# Mutating a nanobody against dUTP diphosphatase

The starting design is a 117-residue nanobody set against dUTP diphosphatase, an enzyme that hydrolyzes dUTP.

Target sequence: MKKIDYTLLDGQTYQLEFKGGYGHSVGIDVALAEDVELHYGEFKICSLGFTMKVPDGYKADLRPRSSTFKTWGVIQANHLGLFEPSYSSTQDCWAIPLFRPLDYIALQQLAVGDKSILDDVLVIPKGTRIGQIEIFKAQDEIELNCMSNEEYQKKYPNVRGGFGSTGTK

Starting nanobody: DVQLVESGGGVVQPGGSLRLSCVASGYTFNILVVGWYRQAPGKEREKVAHIIYSGKTRYADSAKGRFTISRDESKNTVYLQMNSLRPEDTAAYYCRALKHPERLSYWGQGTLVTVSS

Co-folded model of the target and the binder:
Amino acid sequence: MKKIDYTLLDGQTYQLEFKGGYGHSVGIDVALAEDVELHYGEFKICSLGFTMKVPDGYKADLRPRSSTFKTWGVIQANHLGLFEPSYSSTQDCWAIPLFRPLDYIALQQLAVGDKSILDDVLVIPKGTRIGQIEIFKAQDEIELNCMSNEEYQKKYPNVRGGFGSTGTK
Amino acid sequence: DVQLVESGGGVVQPGGSLRLSCVASGYTFNILVVGWYRQAPGKEREKVAHIIYSGKTRYADSAKGRFTISRDESKNTVYLQMNSLRPEDTAAYYCRALKHPERLSYWGQGTLVTVSS
């Protein structure tokens, strides 16, 4: 079993838990270290109140929980956070960038002429489990080899197809 | 559900004061933000002030220095103290409660404030 060291920052007391096994989440829940206030269209980098030494040869991905948008109406602005072993000092506080888009609820209110909805403030309390991290083995070392287009076509001639019209012209 | 009832509106001379009350009832759990909004005839509704669950307050520029939002948790009531009233403060005033994380909002029926010159 791989042991991963972490520490709490700025007086935080919550503990990271990995409850693996059947019927449990595959990620480690992370929580906001402070209250977050967001207006529509606002973006903030929000502290999670810890740092972690991801083992050499490994990486961590930070993603929202499945319920984050439904519950809070925010998205993780960078889509997925990548944490490398080097981001592990007590000066390297892990954070989640949160964006509050204009959502379906706001659009419905605007459609009926209530522009005051744009003045609403969302408050996400400290300690809210807002995201999750997963630990993965990092990509193997690779060498990228840029080939000429002609050489590439000769080596890999089979067309998979994708978007757009295939075989029509 | 949550019901909000505003009171305290009326007619007042310029320079006068009024205190609006917003009493919440029903399932008031998880109300994280309560705000006062107003709408003057022919104008869009605008936020005047809000108070969040921690007690922190914010004010629109038009209200700063003249209005104070506060709450009494024991009475499930949020107040808007309005001082130095001006004719342009004439509006219907509405209380709004925002529940999180369910992202539900509730409005009161409003209370009318008239500042006659």
């Amino acid at each position: 079993m791989k042991k991963i060291d972490y520490t709490l920052l700025d007086g935080q007391t919550y503990q990271l838990e990995f409850k693996g096994g059947y019927g449990h989440s595959v990620g480690i829940d992370v929580a906001l270290a402070e209250d977050v206030e967001l207006h529509y269209g606002e973006f903030k980098i929000c502290s999670l109140g810890f740092t972690m030494k991801v083992p050499d040869g490994y990486k961590a991905d930070l993603r929202p929980r499945s319920s984050t948008f439904k519950t809070w109406g925010v998205i993780q602005a960078n889509h997925l956070g990548l944490f490398e072993p080097s981001y592990s000092s007590t000066q390297d506080c892990w954070a989640i960038p949160l964006f509050r888009p204009l959502d379906y609820i706001a659009l419905q209110q605007l459609a009926v002429g209530d522009k005051s909805i744009l003045d609403d403030v969302l408050v996400i309390p400290k300690g809210t489990r807002i995201g999750q991290i997963e630990i993965f083995k990092a990509q193997d070392e690779i060498e990228l080899n840029c080939m000429s287009n002609e050489e590439y076509q000769k080596k890999y001639p089979n067309v998979r197809g994708g978007f757009g019209s295939t075989g029509t012209k | 559900d949550v019901q909000l009832v505003e009171s305290g509106g009326g007619v007042v001379q310029p320079g006068g004061s009024l205190r609006l009350s917003c009493v919440a009832s029903g399932y008031t759990f998880n109300i994280l933000v309560v705000g006062w909004y107003r709408q003057a005839p022919g104008k869009e509704r605008e936020k005047v002030a809000h108070i969040i669950y921690s007690g922190k307050t914010r004010y629109a520029d038009s209200a700063k220095g003249r209005f104070t939002i506060s709450r009494d948790e024991s009475k499930n009531t949020v107040y808007l103290q309005m001082n130095s009233l001006r004719p342009e403060d004439t509006a219907a005033y509405y209380c709004r409660a925002l529940k999180h994380p369910e992202r539900l909002s509730y409005w009161g029926q409003g209370t009318l404030v008239t500042v006659s010159s």

Numbering runs sequentially along each chain, not by an antibody scheme. Every structure and outcome here is computed, and none rests on a binding measurement.

The nanobody's L32 and V33 (CDR1) and H50, I52 and Y53 (CDR2) cover a nonpolar patch formed by target V121, V123 and P125. Y53 also hydrogen-bonds to target D35, while binder K56 and R58 form salt bridges with target E37. In CDR3, L98 rests on target D120, H100 on target W72, and R103 reaches target K70–G73, D103 and I105. Framework residues Y37, E44, R45 and K47 meet target K115, S116 and D119.

Each new design mutates the incumbent, the best design so far, and is compared with it.

## Y53→N and E102→D

This pair is strongly disfavored by the calculation, and no reliable pose emerges. Binder E102 has no steady contact to lose, whereas Y53 bonds to target D35 and packs on D35, V123 and P125. Losing the ring is the likelier problem, since asparagine is too short to replace it.

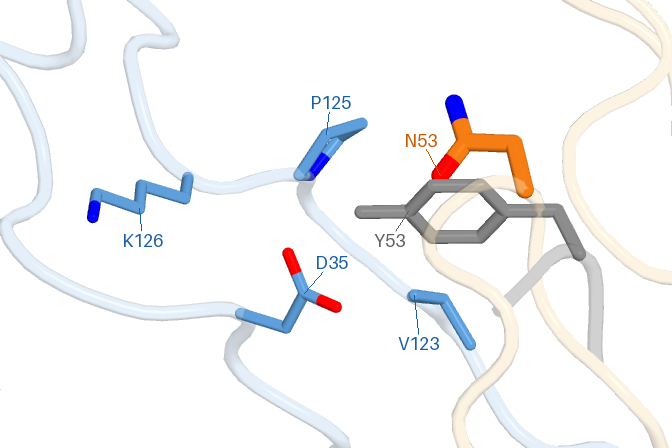
Y53→N near target D35, V123 and P125, with the old side chain gray, the new one orange and target residues blue. Each close-up shows one of several predicted models, with close polar atoms joined by dashes; the text counts only contacts that most of the models share.

## I52→T and Y53→F

The design comes out behind in the prediction, with an uncertain pose. Threonine offers target V123 less nonpolar surface than isoleucine, and phenylalanine lacks the hydroxyl for bonding to target D35. Either loss could matter.

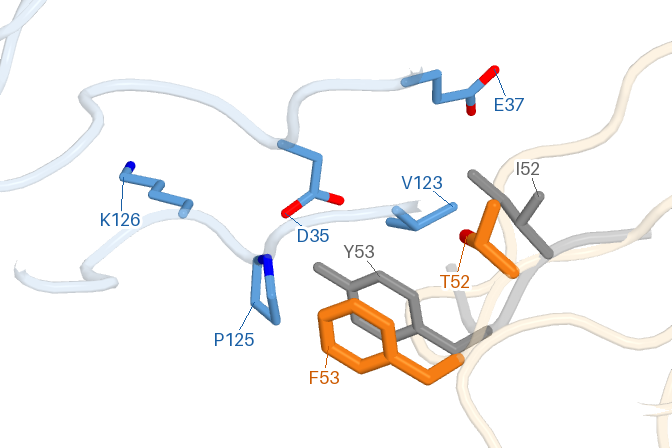
I52→T and Y53→F near target D35, V123 and P125.

## R96→L and L98→V

These CDR3 mutations are expected to hurt badly. In the incumbent, R96 grazes target S116, I117 and D120, and L98 packs on D120. The variant cannot be placed reliably, but removing a positive charge near an aspartate while shortening its neighbor plausibly weakens the fit.

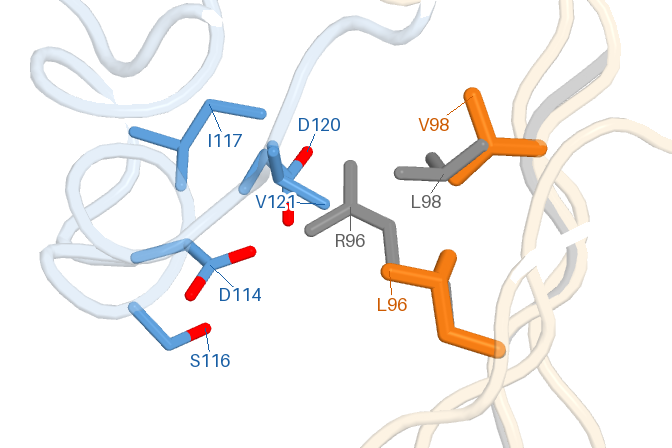
R96→L and L98→V laid onto the incumbent's pose, near target S116, I117 and D120.

## K56→T and R58→Y

The pair is favored by the calculation and becomes the incumbent. Both CDR2 salt bridges to target E37 disappear: T56 only brushes it, and Y58 makes no steady contact. Binder H100 leaves target W72 and gains a hydrogen bond to the backbone of target V121. The contacts do not readily explain the gain, but those bridges appear dispensable.

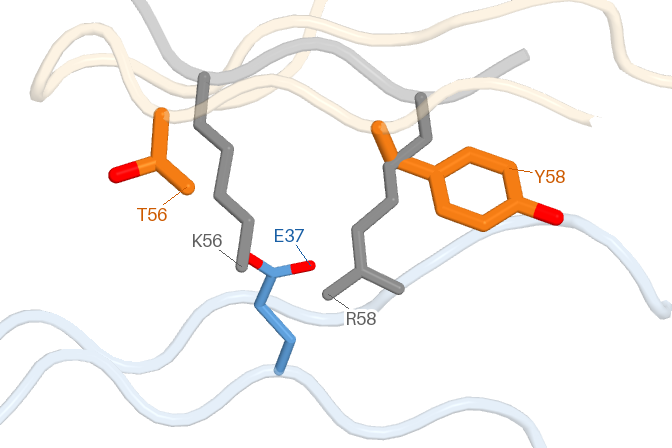
K56→T and R58→Y beside target E37.

## I52→L and Y53→F

This design comes out far behind in the prediction and has no dependable pose. Leucine branches differently from I52, which packs on target D35 and V123, and phenylalanine again cannot bond to D35. Both shape and hydrogen bonding may matter here.

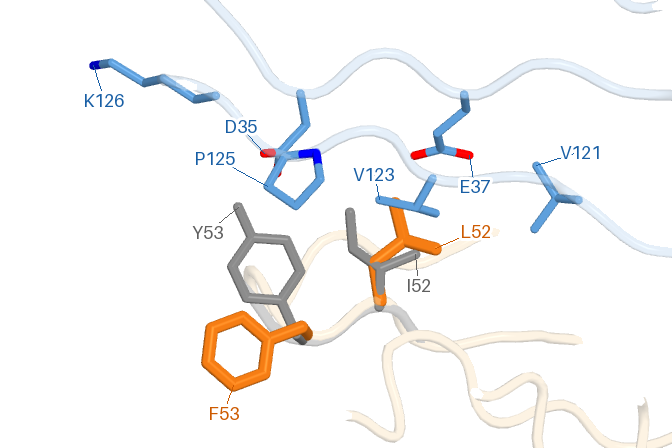
I52→L and Y53→F laid onto the incumbent's pose, near target D35, V123 and P125.

## V33→A and T56→I

The calculation heavily disfavors this pair, leaving the pose unresolved. Binder T56 hardly reaches target E37, but V33 sits on target V121 and V123. Alanine probably leaves a gap over that nonpolar patch.

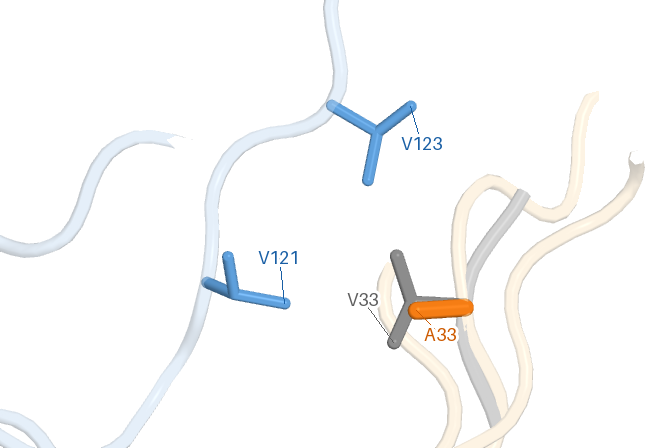
V33→A laid onto the incumbent's pose, near target V121 and V123.

## L98→N and K99→R

These mutations are expected to help, and both are carried forward. The N98 amide hydrogen-bonds to target D120, where leucine only packed; position 99 makes no steady contact before or after. Binder R45 gains a salt bridge to target D114, and binder Y37 loses a bond to D120. H100 returns to target W72, leaving V121 and L122. With so much rearranged, the new amide bond is only one candidate explanation.

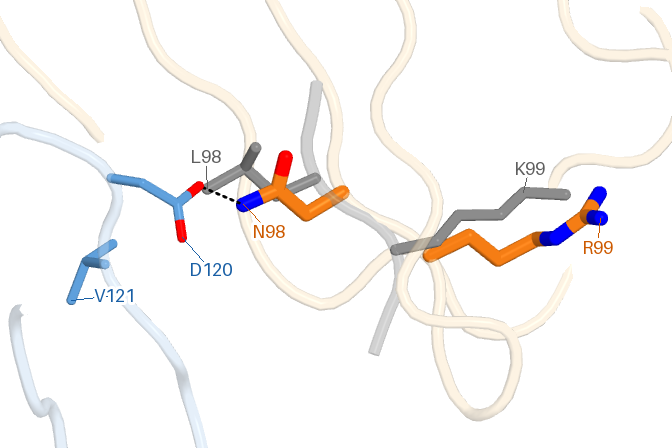
L98→N and K99→R near target D120 and V121.

## L32→N and R103→W

The design is expected to hurt binding greatly, and its pose is uncertain. Binder L32 packs on target W72 and P125, a poor setting for a polar amide. Tryptophan is bulky and neutral, so it cannot keep the salt bridge from binder R103 to target D103.

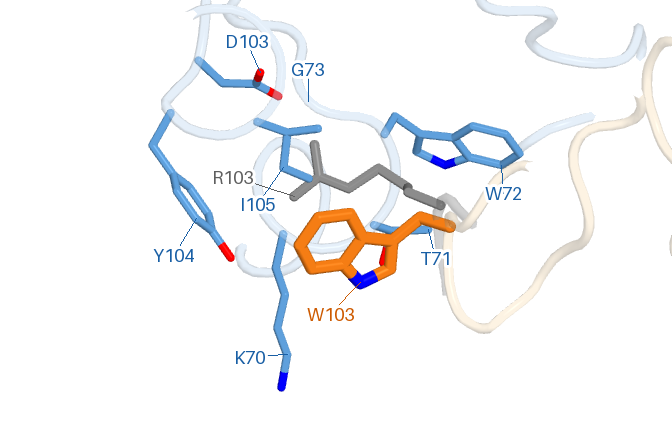
R103→W laid onto the incumbent's pose, near target K70–G73, D103 and I105.

## L32→N and R103→K

This version also comes out well behind in the prediction. N32 loses steady contact, and K103 only skims target F69–T71, G73 and I105, without the salt bridge. Binder H100 moves from target W72 to L122, while binder P101 settles on target T71 and W72. Charge alone may not replace arginine's reach, though L32→N could account for the loss.

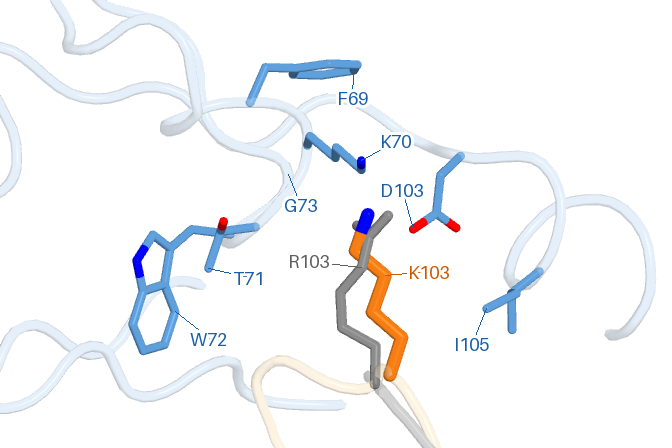
R103→K near target F69–G73, D103 and I105.

## Y53→N and T56→G

The pair is sharply disfavored by the calculation. Neither new residue holds a steady contact, and binder R45 loses its bridge to target D114. T56 contributes little contact in the incumbent, so losing the tyrosine's hold on target D35, V123 and P125 is the more plausible cause.

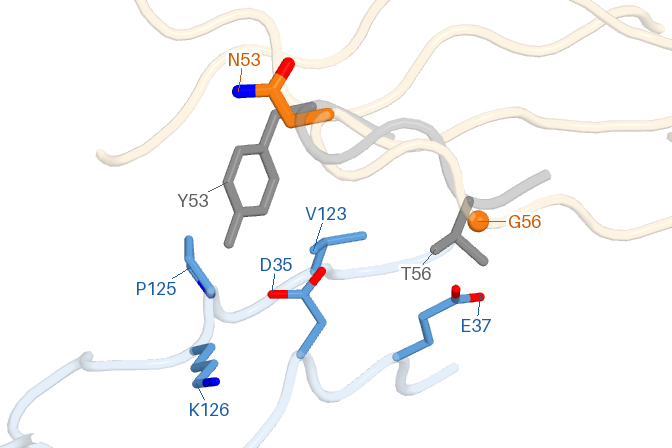
Y53→N and T56→G near target D35, E37, V123 and P125.

## H50→Y and R103→E

The prediction puts this design far behind, without a trustworthy pose. In the incumbent, H50 hydrogen-bonds to target E37 and packs on target V121, where tyrosine may be too large. Glutamate at binder position 103 would bring a like charge toward target D103.

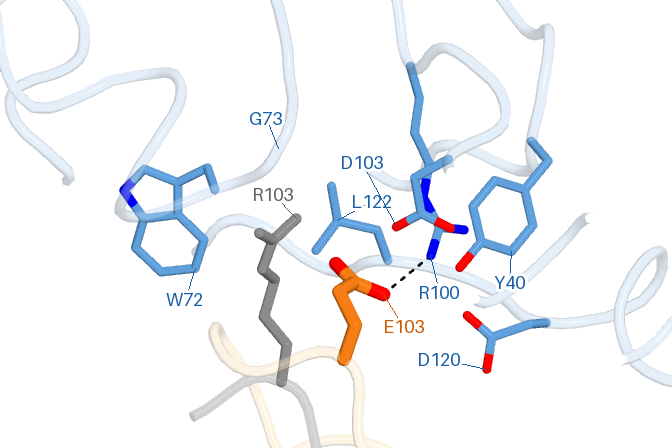
R103→E with target W72, G73, R100 and D103.

## Y53→I and H100→Q

Together these are expected to hurt considerably. I53 keeps none of the tyrosine's steady contacts, and binder R45 loses its bridge to target D114. CDR3 gains contacts, however. Q100 leaves target T71 and W72 to binder P101, bonds to the backbone of target V121 and V123, and packs on L122. Binder N98 also bonds to the V121 backbone. These gains may be outweighed by the loss at position 53.

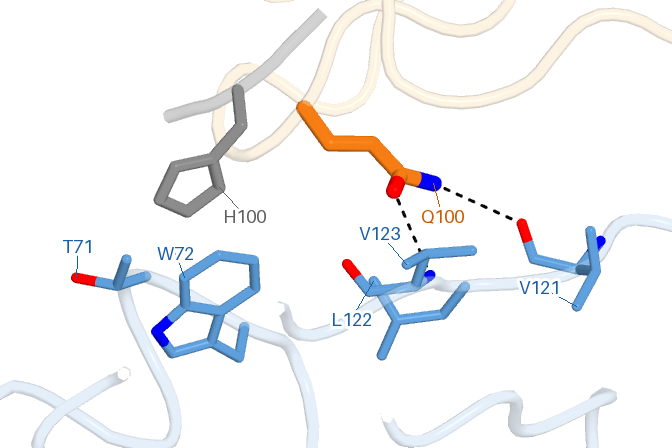
H100→Q near target T71, W72 and V121–V123.

## L32→D and S105→T

The calculation strongly disfavors the design and finds no convincing pose. Binder S105 only grazes target D120. Aspartate at position 32 is the likelier culprit, since it would put a charge where leucine packs on target W72 and P125.

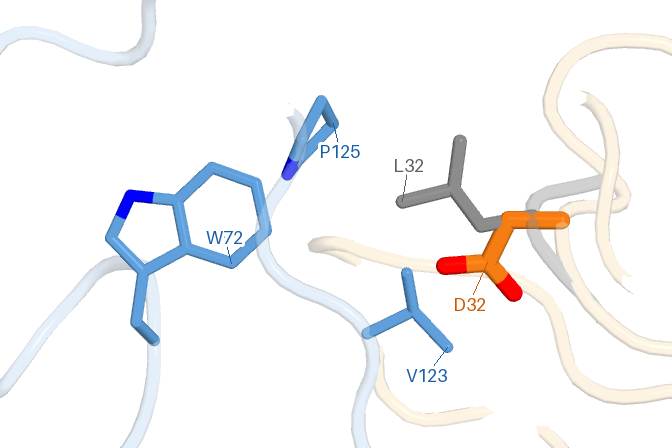
L32→D near target W72, V123 and P125.

## V33→M and H50→I

This pair comes out a long way behind in the prediction, again with an unreliable pose. Both original residues pack on target V121. The longer methionine may crowd that spot, and isoleucine cannot supply histidine's hydrogen bond to target E37.

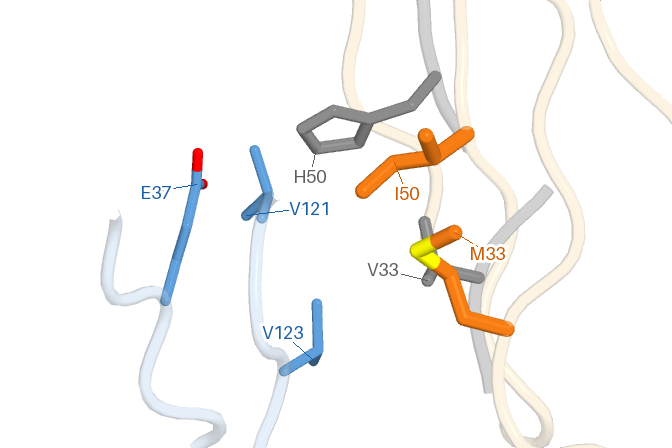
V33→M and H50→I near target E37, V121 and V123.

## I52→E and Y53→N

These mutations are expected to hurt severely, and the pose is undetermined. Binder I52 lies against target D35, E37 and V123, so glutamate would face acids and a nonpolar side chain. Asparagine also removes the neighboring ring.

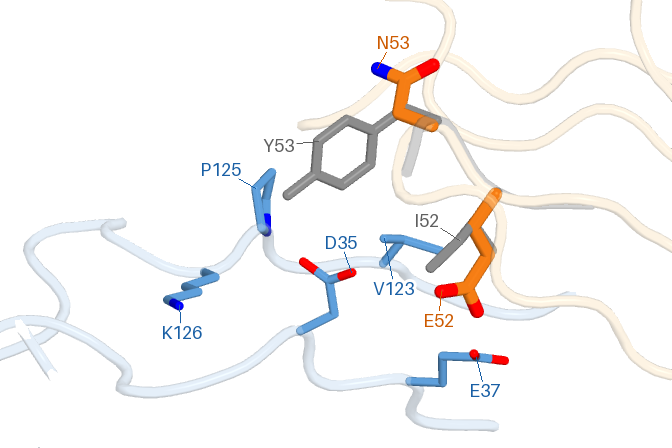
I52→E and Y53→N laid onto the incumbent's pose, near target D35, E37, V123 and P125.

## Y58→R and H100→Q

This design comes out ahead in the prediction and takes over as incumbent. Restored R58 packs on target E37 and renews the salt bridge. Q100 again bonds to the backbone of target V121 and V123 and packs on L122; an amide suits such sites because it both donates and accepts hydrogen bonds. Binder N98 adds a bond to the V121 backbone, and binder P101 covers target T71 and W72.

The same CDR3 arrangement accompanied Y53→I, which points to that mutation as the earlier liability. Here the credit cannot be divided between R58 and Q100.

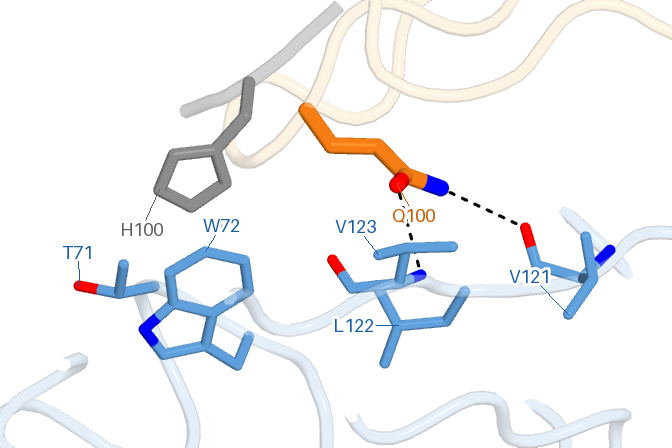
H100→Q near target T71, W72 and V121–V123.

## R96→K and N98→L

The calculation favors this pair, which is kept. K96 preserves the arginine's packing and salt bridge with target D120. Restored L98 packs on D120, giving up asparagine's bonds to it and to the target V121 backbone. Binder Y37 regains its bond to D120, and binder R103 packs on target I105. Position 98 therefore seems not to need hydrogen bonds in this setting.

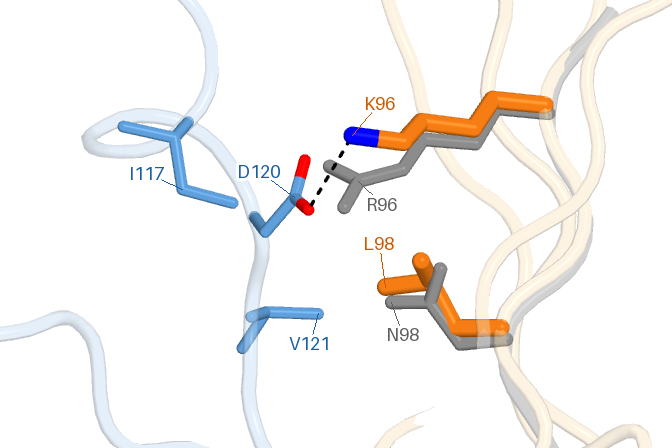
R96→K and N98→L near target I117, D120 and V121.

## R58→L and R103→S

This design is strongly disfavored by the calculation, and the nanobody shifts on the target. L58 loses the bridge to target E37 and merely brushes target H39. S103 loses the bond to the target K70 backbone and the packing on I105. An earlier design improved without R58, so shortening R103 is the likelier cause.

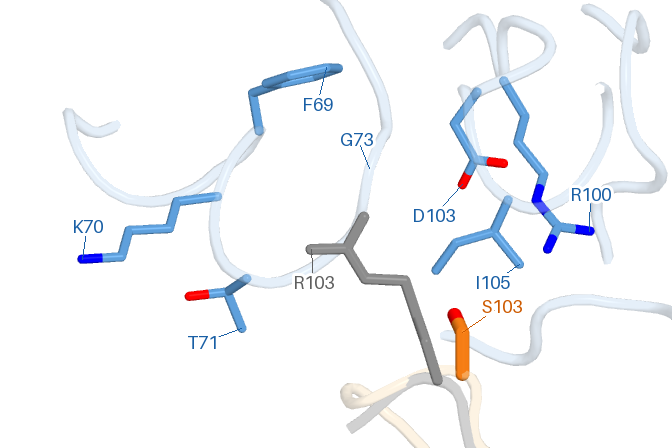
R103→S near target K70, T71, D103 and I105.

## What this target wants from a binder

The best design carries K56→T, R96→K, K99→R and H100→Q, with positions 58 and 98 back at their starting residues. It comes out far ahead of the start in the prediction, with a confidently modelled interface.

Final nanobody: DVQLVESGGGVVQPGGSLRLSCVASGYTFNILVVGWYRQAPGKEREKVAHIIYSGTTRYADSAKGRFTISRDESKNTVYLQMNSLRPEDTAAYYCKALRQPERLSYWGQGTLVTVSS

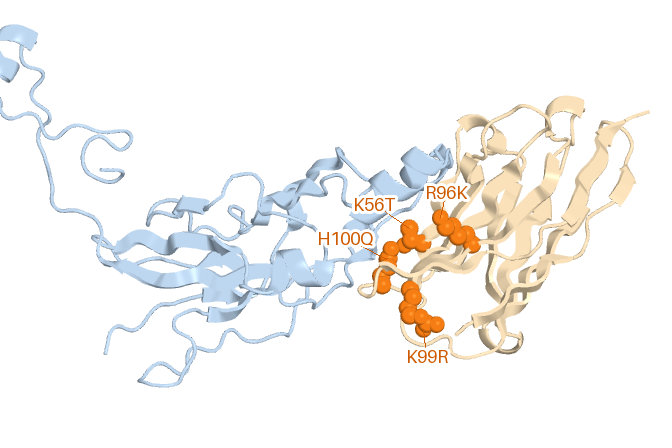
The final complex, with the target pale blue, the binder pale orange and side chains that differ from the start as orange spheres.

The predictions favor keeping binder L32, V33, H50, I52 and Y53 over target V121, V123 and P125. This means closely fitting nonpolar side chains, with H50 and Y53 also bonding to the bordering target acids E37 and D35. Every design altering this group falls behind, although the mutations always come in pairs.

In CDR3, they favor a positive residue at 96 for target D120, leucine or asparagine at 98 depending on its neighbors, and glutamine at 100 for the backbone of target V121 and V123. Binder P101 covers target T71 and W72, and the long R103 reaches target K70 and I105. Binder positions 56, 58 and 99 look more tolerant, with R58 pairing with target E37. Framework Y37, E44, R45 and K47 extend the interface across target K115, S116, D119 and D120, but none is tested by mutation.

The predictions argue against polar or charged residues at binder positions 32 and 52, resizing V33, and replacing H50, Y53 or R103, even with close chemical relatives.